# Exploring a minibinder interface on a BACON domain-containing protein

The target is a BACON domain-containing protein from Alistipes, and the sequence used here may be just one domain of it.

Target sequence: MPLAACDDNNPETTDSAVVYTAEGSVNAGDVEKSITLYTTCDWTAAGDEWIMVEPAGGSRGIFAVRLSFGANGTGSPRTGTVTFTAGSCKETYTFTQKAE

The binding site spans strands carrying the target's Val18, Tyr20, Thr36, Tyr38 and Ile62. Charge comes from its Glu91, also on a strand, and from Asp8 and Arg60 in loops.

Starting minibinder, 93 residues: SNEALAILISIFQIIEKGAEEGKYDIDMEKFDKKSKNEQREVIRKLYNIAEALASGRGSIGSPAFKELVNILINDFGMSKKEAKELAKIIFNQ

Co-folded model of the target and the binder:
Amino acid sequence: MPLAACDDNNPETTDSAVVYTAEGSVNAGDVEKSITLYTTCDWTAAGDEWIMVEPAGGSRGIFAVRLSFGANGTGSPRTGTVTFTAGSCKETYTFTQKAE
Amino acid sequence: SNEALAILISIFQIIEKGAEEGKYDIDMEKFDKKSKNEQREVIRKLYNIAEALASGRGSIGSPAFKELVNILINDFGMSKKEAKELAKIIFNQ
């Protein structure tokens, strides 16, 4: 069974991951950003290969999660994706890193 | 700001610890069952309160203090008396 996205319309599960930080862009020379995560249960995180995520997991609560990605030397804007899994809930955070 | 984020994390830790220890009648399920957008709005409000505390603008009786009390009542199911007590602890940390 594919994992379902978090269900805002069905309160039967409390499994939840919420990213407080707005999506948006960072400059080509930026090498990291922090996002704020709230989870109701144990969670894990995985980002694209060029994104290191720390911490990559934890218990329920609120966390400052650091995304490290280095400068964008590819010549084009690139989109980074980090997926948080909290029980049956998957939440995706995306950002764009500008080109030089 | 980094200071405001640290204070926000501390506010949540104080709320969660109070619920775990049974010291306050805190309904964490009321917050957890909210939609993602509702949770984001509560967290945004708590962040604004954390910014007031970080800048030294927060005192008991201030708008930020009153808003924290209301959040504890409305979003965490606390009685008015206990919400005021917990908010004082948060503001004096």

The binder meets this surface with helices 1, 2 and 3. Each round mutates the current lead, meaning the best design so far, and is judged against it. All structures and outcomes here come from computed models of the interface, and none is measured.

## Round 1: L5M/I9M

In binder helix 1, Leu5 rests on the target's Thr36, and Ile9 on its Ile62. Should L5M/I9M be avoided?

Result: Not necessarily; the pair is predicted to be about neutral, and the starting design stays. Met5 lies against target Ala64, while Met9 touches target Ile62 and Phe63. Flexible methionines apparently offer comparable nonpolar packing.

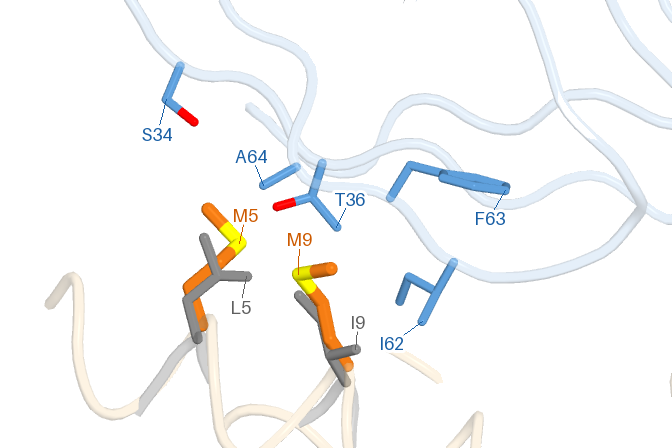
L5M/I9M near target Thr36, Ile62, Phe63 and Ala64, with old side chains gray, new ones orange and target residues blue. These views use one predicted model apiece and draw its polar contacts as dashes; the description keeps to bonds found in a majority of the models.

## Round 2: E16Y/K33R

The binder's Glu16, in helix 1, forms a salt bridge with target Arg60, and its Lys33, in helix 2, touches target Thr14. Does E16Y/K33R cost us anything in binding?

Result: No, predicted binding rises sharply, and both mutations enter the current lead. Tyr16 hydrogen-bonds to target Arg60, while Arg33 only grazes target Thr14. Binder Leu8, Ile9 and Tyr47 gain packing, though Leu5 leaves target Thr36. The gain may reflect a snugger overall fit, and it belongs to the pair.

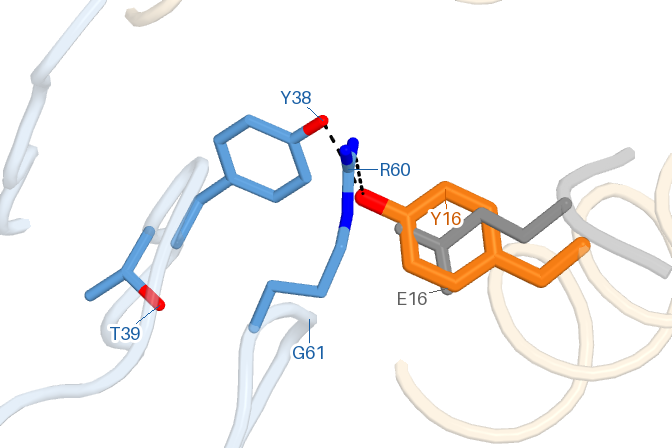
E16Y beside target Tyr38 and Arg60.

## Round 3: Y16V

Binder Tyr16 now hydrogen-bonds to target Arg60. True or false: Y16V makes the design a weaker binder.

Result: True, it is predicted to be far weaker. Val16 merely brushes target Tyr38, and binder Leu5, Leu8 and Ile9 all lose contacts. A short, branched side chain probably cannot span the gap to the target's loop, and valine is also less suited to a helix.

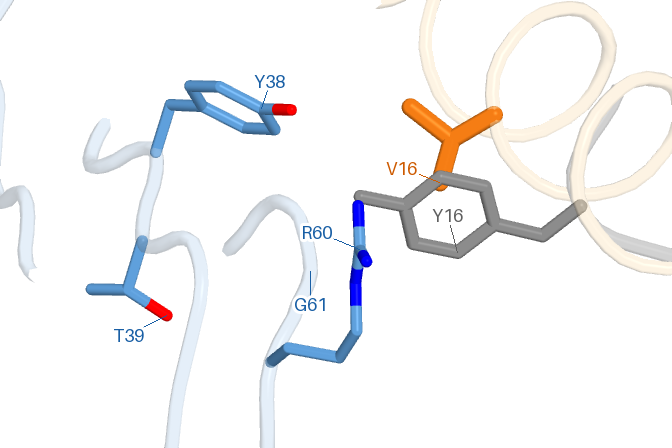
Y16V beside target Tyr38 and Arg60.

## Round 4: Y47V

Tyr47, in binder helix 3, lies against the target's Tyr20 and Ala22. Does Y47V leave binding intact?

Result: No, it severely impairs modelled binding. The variant cannot be placed reliably on the target, so its contacts are unknown. The broad ring likely provides an anchor that valine is too small to replace.

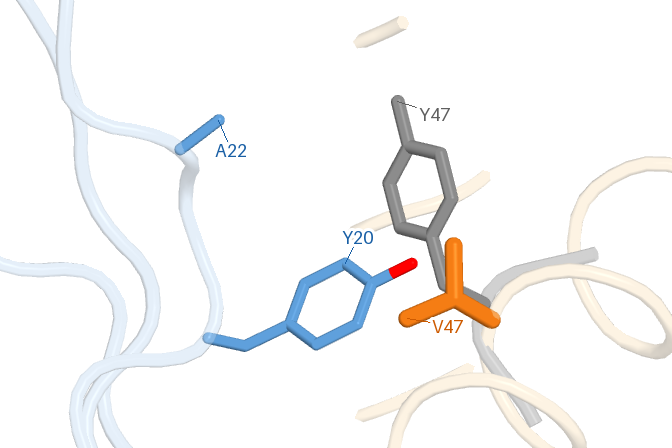
Y47V with target Tyr20 and Ala22.

## Round 5: F12H/K36Q

Binder Phe12, in helix 1, sits against target Tyr38 and Ile62. Binder Lys36, in helix 3, contacts target Cys6, Asp8 and Val18 and pairs with the charge of Glu91. Should F12H/K36Q be avoided?

Result: Yes, predicted binding drops steeply, and no dependable arrangement of the complex emerges. Making a nonpolar contact more polar could hurt, as could removing a salt bridge, but the effects cannot be separated.

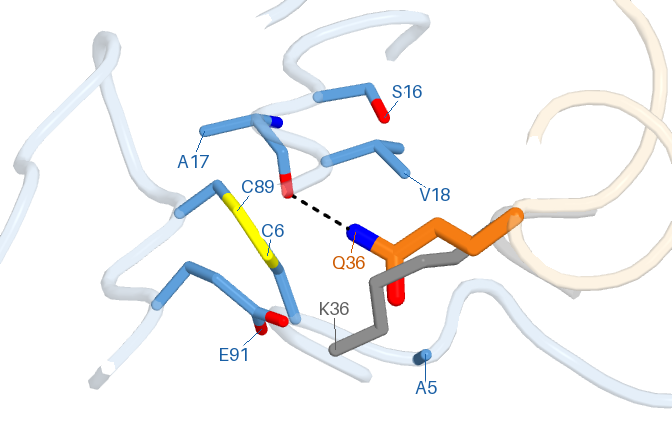
K36Q among target Cys6, Val18 and Glu91.

## Round 6: F12Y/Q39L

Binder Phe12 touches target Tyr38 and Ile62, while Gln39, in binder helix 3, hydrogen-bonds to target Ser16 and leans on Val18. Does F12Y/Q39L cost any binding?

Result: Yes, computed binding falls. Tyr12 keeps the ring's packing, adds target Gly61 and hydrogen-bonds to target Arg60, which loses its bond to binder Tyr16. Leu39 touches target Val18 and Tyr38 but cannot bond to Ser16. The new contacts seem not to repay the lost ones.

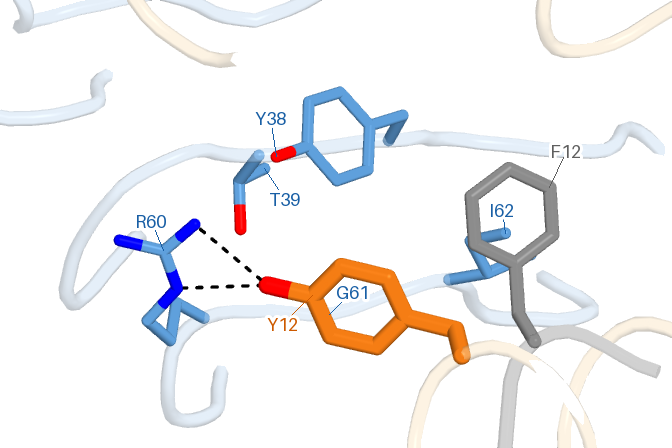
F12Y near target Tyr38, Arg60 and Ile62.

## Round 7: Y16H/R44M

Binder Tyr16 bonds to target Arg60, and Arg44, in binder helix 3, lies against target Tyr20. True or false: Y16H/R44M weakens binding.

Result: True, the prediction is much weaker, with no trustworthy placement of the binder. Histidine has less reach than tyrosine, and methionine lacks arginine's charged tip, which can interact favorably with aromatic rings. Either change might contribute.

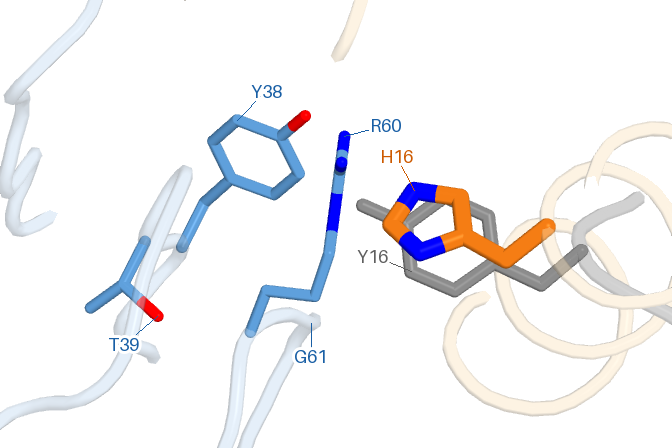
Y16H beside target Tyr38 and Arg60.

## Round 8: N37R/R44T

In binder helix 3, Asn37 hydrogen-bonds to target Asp8 through side chain and backbone, and Arg44 rests on target Tyr20. Does N37R/R44T leave binding intact?

Result: No, expected binding suffers badly. Arg37 finds no lasting partner, despite a charge opposite to that of target Asp8, while Thr44 still touches target Tyr20. Losing the hold on the target's loop and shortening the side chain at 44 are both plausible causes.

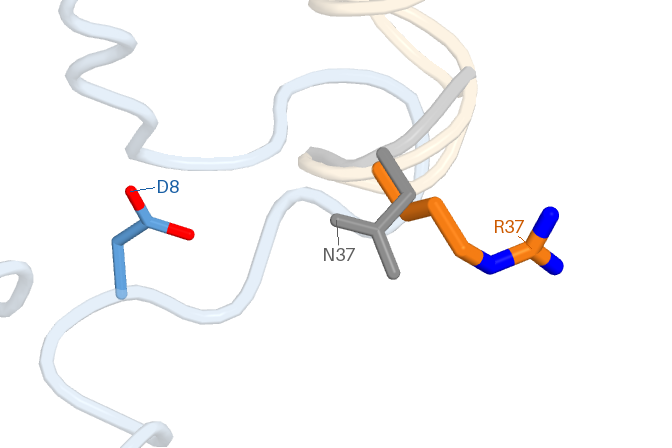
N37R with target Asp8.

## Round 9: L5Y/R44W

In the current lead, Leu5 touches target Ala64 and Arg44 touches target Tyr20. Should L5Y/R44W be avoided?

Result: Yes, predicted binding drops heavily. The binder's position becomes uncertain, leaving no contacts to explain why. One or both bulky rings may crowd the target's strands.

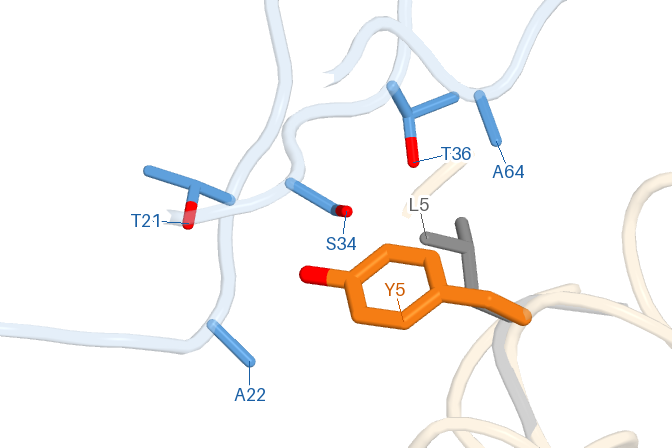
L5Y, with the variant overlaid on the earlier design's pose, near target Ser34, Thr36 and Ala64.

## Round 10: L5Q

Binder Leu5 makes a nonpolar contact with target Ala64. Does L5Q cost us anything in binding?

Result: No, modelled binding improves, and L5Q joins the current lead. Gln5 still touches target Ala64 and adds hydrogen bonds to the target's Ser34, Thr36 and Ile35 backbone. Its amide probably suits this hydroxyl-rich strand better than leucine does. The gain comes even though binder Leu8 leaves target Thr36 and binder Tyr16 loses its bond to target Arg60, suggesting that this bond is not essential.

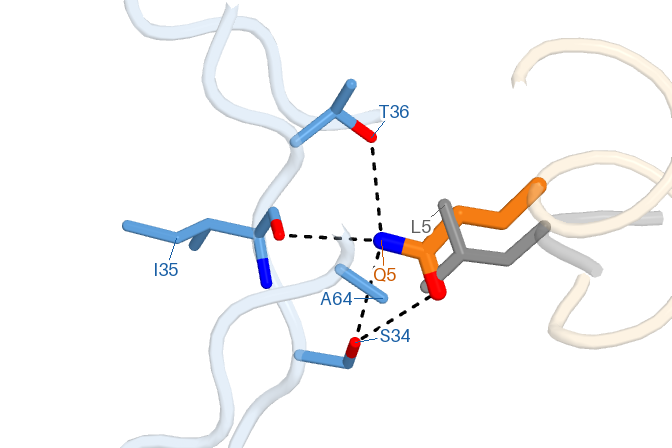
L5Q with target Ser34, Ile35, Thr36 and Ala64.

## Round 11: I9R/F12N

Binder Ile9 covers target Ile62, Phe63 and Ala64, and binder Phe12 meets target Tyr38 and Ile62. True or false: I9R/F12N makes a weaker binder.

Result: True, it is computed to be far weaker. Arg9 scarcely reaches target Ala64. Asn12 bonds to the backbone of target Ile62 but leaves Tyr38, and binder Gln5 loses part of its hydrogen bonding. This patch appears to prefer nonpolar cover.

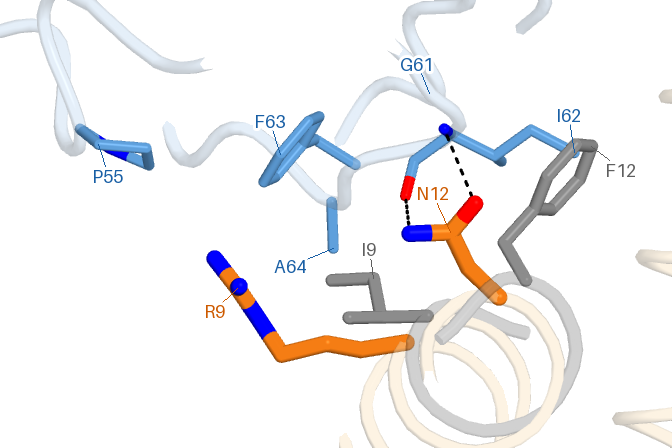
I9R/F12N, with the old binder overlaid on the new pose, near target Gly61, Ile62, Phe63 and Ala64.

## Round 12: I9V/S35R

Binder Ile9 spans target Ile62 through Ala64, whereas Ser35, in a binder loop, has no consistent target partner. Does I9V/S35R leave binding intact?

Result: No, predicted binding is greatly impaired. Val9 no longer reaches target Ala64, and Arg35 settles against target Asp8. Binder Gln39 leaves target Val18, and binder Arg40 loses its bond to the target's Val19 backbone. Thinner packing, a disturbed helix 3 or both may be responsible.

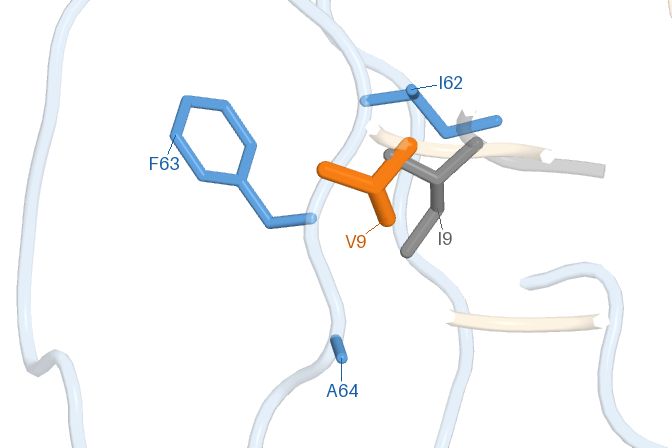
I9V against target Ile62, Phe63 and Ala64.

## Round 13: Q5H/I9V

Binder Gln5 hydrogen-bonds along target Ser34 to Thr36, and binder Ile9 covers target Ile62 to Ala64. Should Q5H/I9V be avoided?

Result: Yes, expected binding drops. His5 bonds to target Thr36 and the Ser34 backbone and reaches Tyr20, while Val9 retains isoleucine's partners. These local contacts do not explain the decline. It may arise farther away, where binder Gln39 releases target Ser16 and Val18.

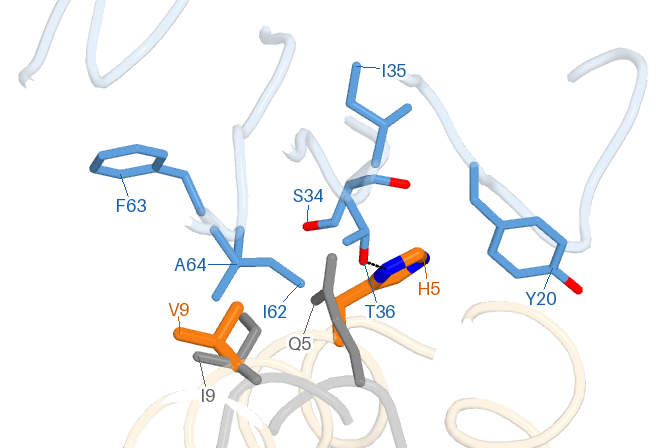
Q5H/I9V near target Tyr20, Ser34, Thr36 and Ile62.

## Round 14: Y16R/Q39F

In the current lead, Tyr16 only skims target Arg60, and Gln39 engages target Ser16 and Val18. Does Y16R/Q39F cost any binding?

Result: Yes, a great deal in the prediction. The binder shifts, Arg16 holds no stable contact, and Phe39 meets target Tyr38, Thr40 and Arg60. Binder Asp32 loses its salt bridge to that arginine. Charge repulsion at binder position 16 or extra bulk at 39 could drive the movement.

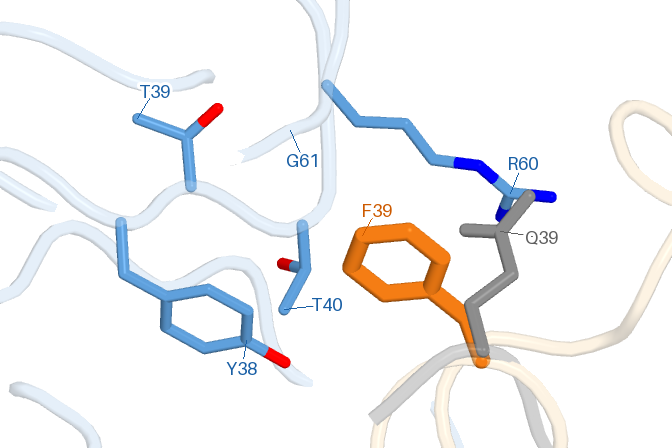
Q39F, with the old binder overlaid on the new pose, near target Tyr38, Thr40 and Arg60.

## Round 15: D32Y/R40K

Asp32, in binder helix 2, hydrogen-bonds to target Tyr38, touches Thr40 and forms a salt bridge with Arg60. Arg40, in binder helix 3, engages the target's Val18, Val19 backbone and Glu91. True or false: D32Y/R40K weakens binding.

Result: True, modelled binding is much weaker. Tyr32 simply rests on target Arg60, and Lys40 on target Val18. The vanished hydrogen bonds and salt bridges are the likely cause. Lysine keeps arginine's charge here without reproducing its polar contacts.

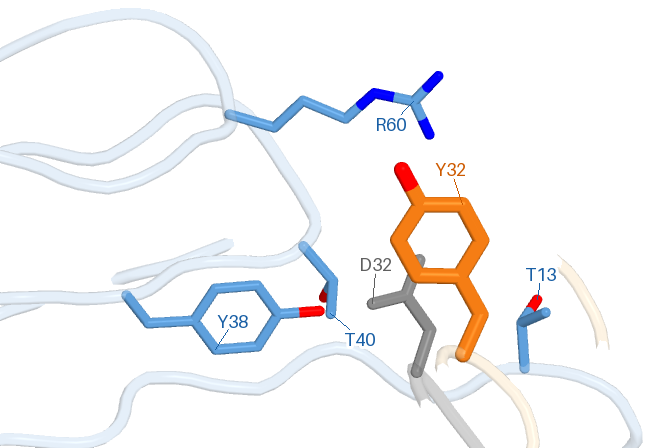
D32Y among target Tyr38, Thr40 and Arg60.

## Round 16: K34R/Y47R

Lys34, in a binder loop, makes no persistent target contact, while binder Tyr47 covers target Tyr20 and Ala22. Does K34R/Y47R leave binding intact?

Result: No, computed binding deteriorates sharply. Arg34 stays unengaged, and Arg47 touches target Tyr20 but misses Ala22. Loss of the ring is a plausible cause given round 4, although this pair does not isolate it.

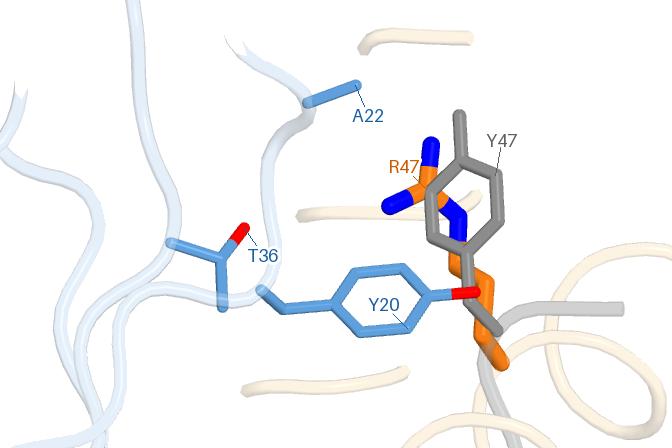
Y47R near target Tyr20, Ala22 and Thr36.

## Round 17: K36Y

Binder Lys36 touches target Cys6 and Val18 and forms a salt bridge with Glu91. Should K36Y be avoided?

Result: Not necessarily; predicted binding is about the same, and the current lead keeps lysine. Tyr36 contacts target Asp7 and Val18 and hydrogen-bonds to Glu91, while binder Arg40 loses its own bridge to that glutamate. New packing and hydrogen bonds seem to offset the lost charge pairing.

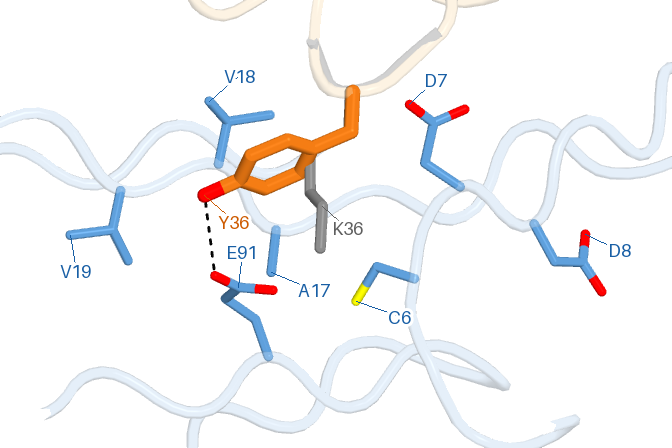
K36Y among target Cys6, Asp7, Val18 and Glu91.

## Round 18: L8Q/I43L

Leu8, in binder helix 1, touches target Ile62, and Ile43, in binder helix 3, meets target Tyr20 and Tyr38. Does L8Q/I43L cost us anything in binding?

Result: No, binding is predicted to improve, and both mutations are kept. Gln8 hydrogen-bonds to target Thr36, and Leu43 stays on target Tyr20 but leaves Tyr38. Binder Gln13 reaches target Ile62 and binder Tyr16 regains its bond to target Arg60, though the binder's Asp32 salt bridge and Gln39 hydrogen bond disappear. A better polar match to target Thr36 may help, but neither mutation is tested alone.

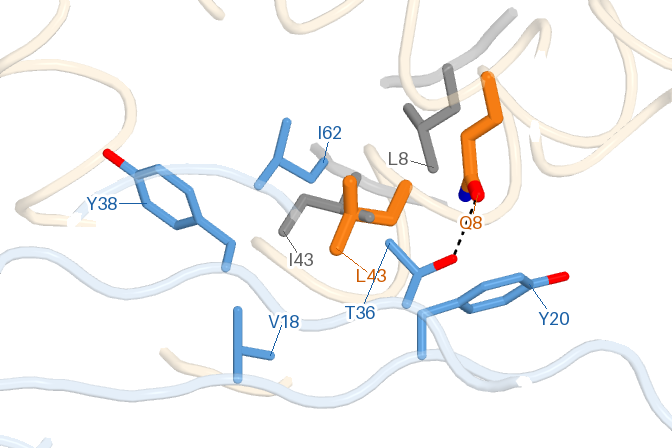
L8Q/I43L near target Tyr20, Thr36, Tyr38 and Ile62.

## What does this target want from a binder?

The best design overall carries L5Q/L8Q/E16Y/K33R/I43L. It is predicted to bind far better than the starting design, and its interface is modelled with confidence.

Final sequence: SNEAQAIQISIFQIIYKGAEEGKYDIDMEKFDRKSKNEQREVLRKLYNIAEALASGRGSIGSPAFKELVNILINDFGMSKKEAKELAKIIFNQ

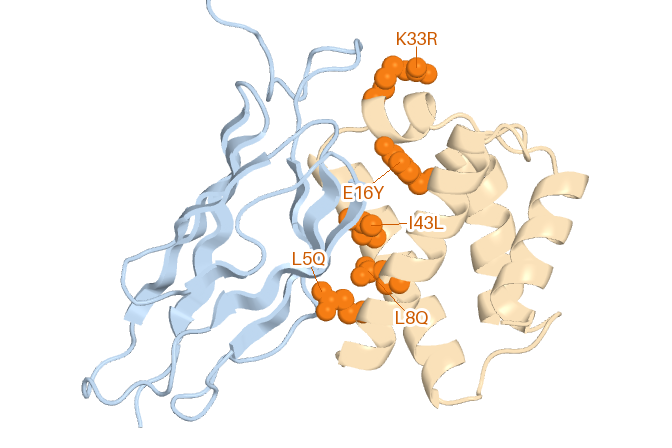
The final complex, with the target pale blue, the binder pale orange and side chains that differ from the start as orange spheres.

In binder helix 1, the predictions favor glutamine at position 5, and possibly at 8, facing the target's Ser34 to Thr36 strand. They favor substantial nonpolar side chains at 9 and 12, such as isoleucine and phenylalanine, over the patch around target Ile62. At 16 they favor tyrosine, which can reach target Arg60.

In helices 2 and 3, the favored design sets Phe31 and Asp32 against target Tyr38, Gln39 and Arg40 against target Val18, and Leu43, Arg44 and Tyr47 around target Tyr20. Binder position 36 accepts lysine or tyrosine as a partner for target Glu91. The evidence is clearest for binder Gln5, Tyr16 and Tyr47, each supported by a single mutation.

The predictions argue against shrinking either of those tyrosines to valine. Less certainly, because the mutations come in pairs, they also disfavor polar replacements at binder positions 9 and 12, nonpolar ones at 39, arginine at 35 or 37, and replacing Asp32, Arg40 or Arg44.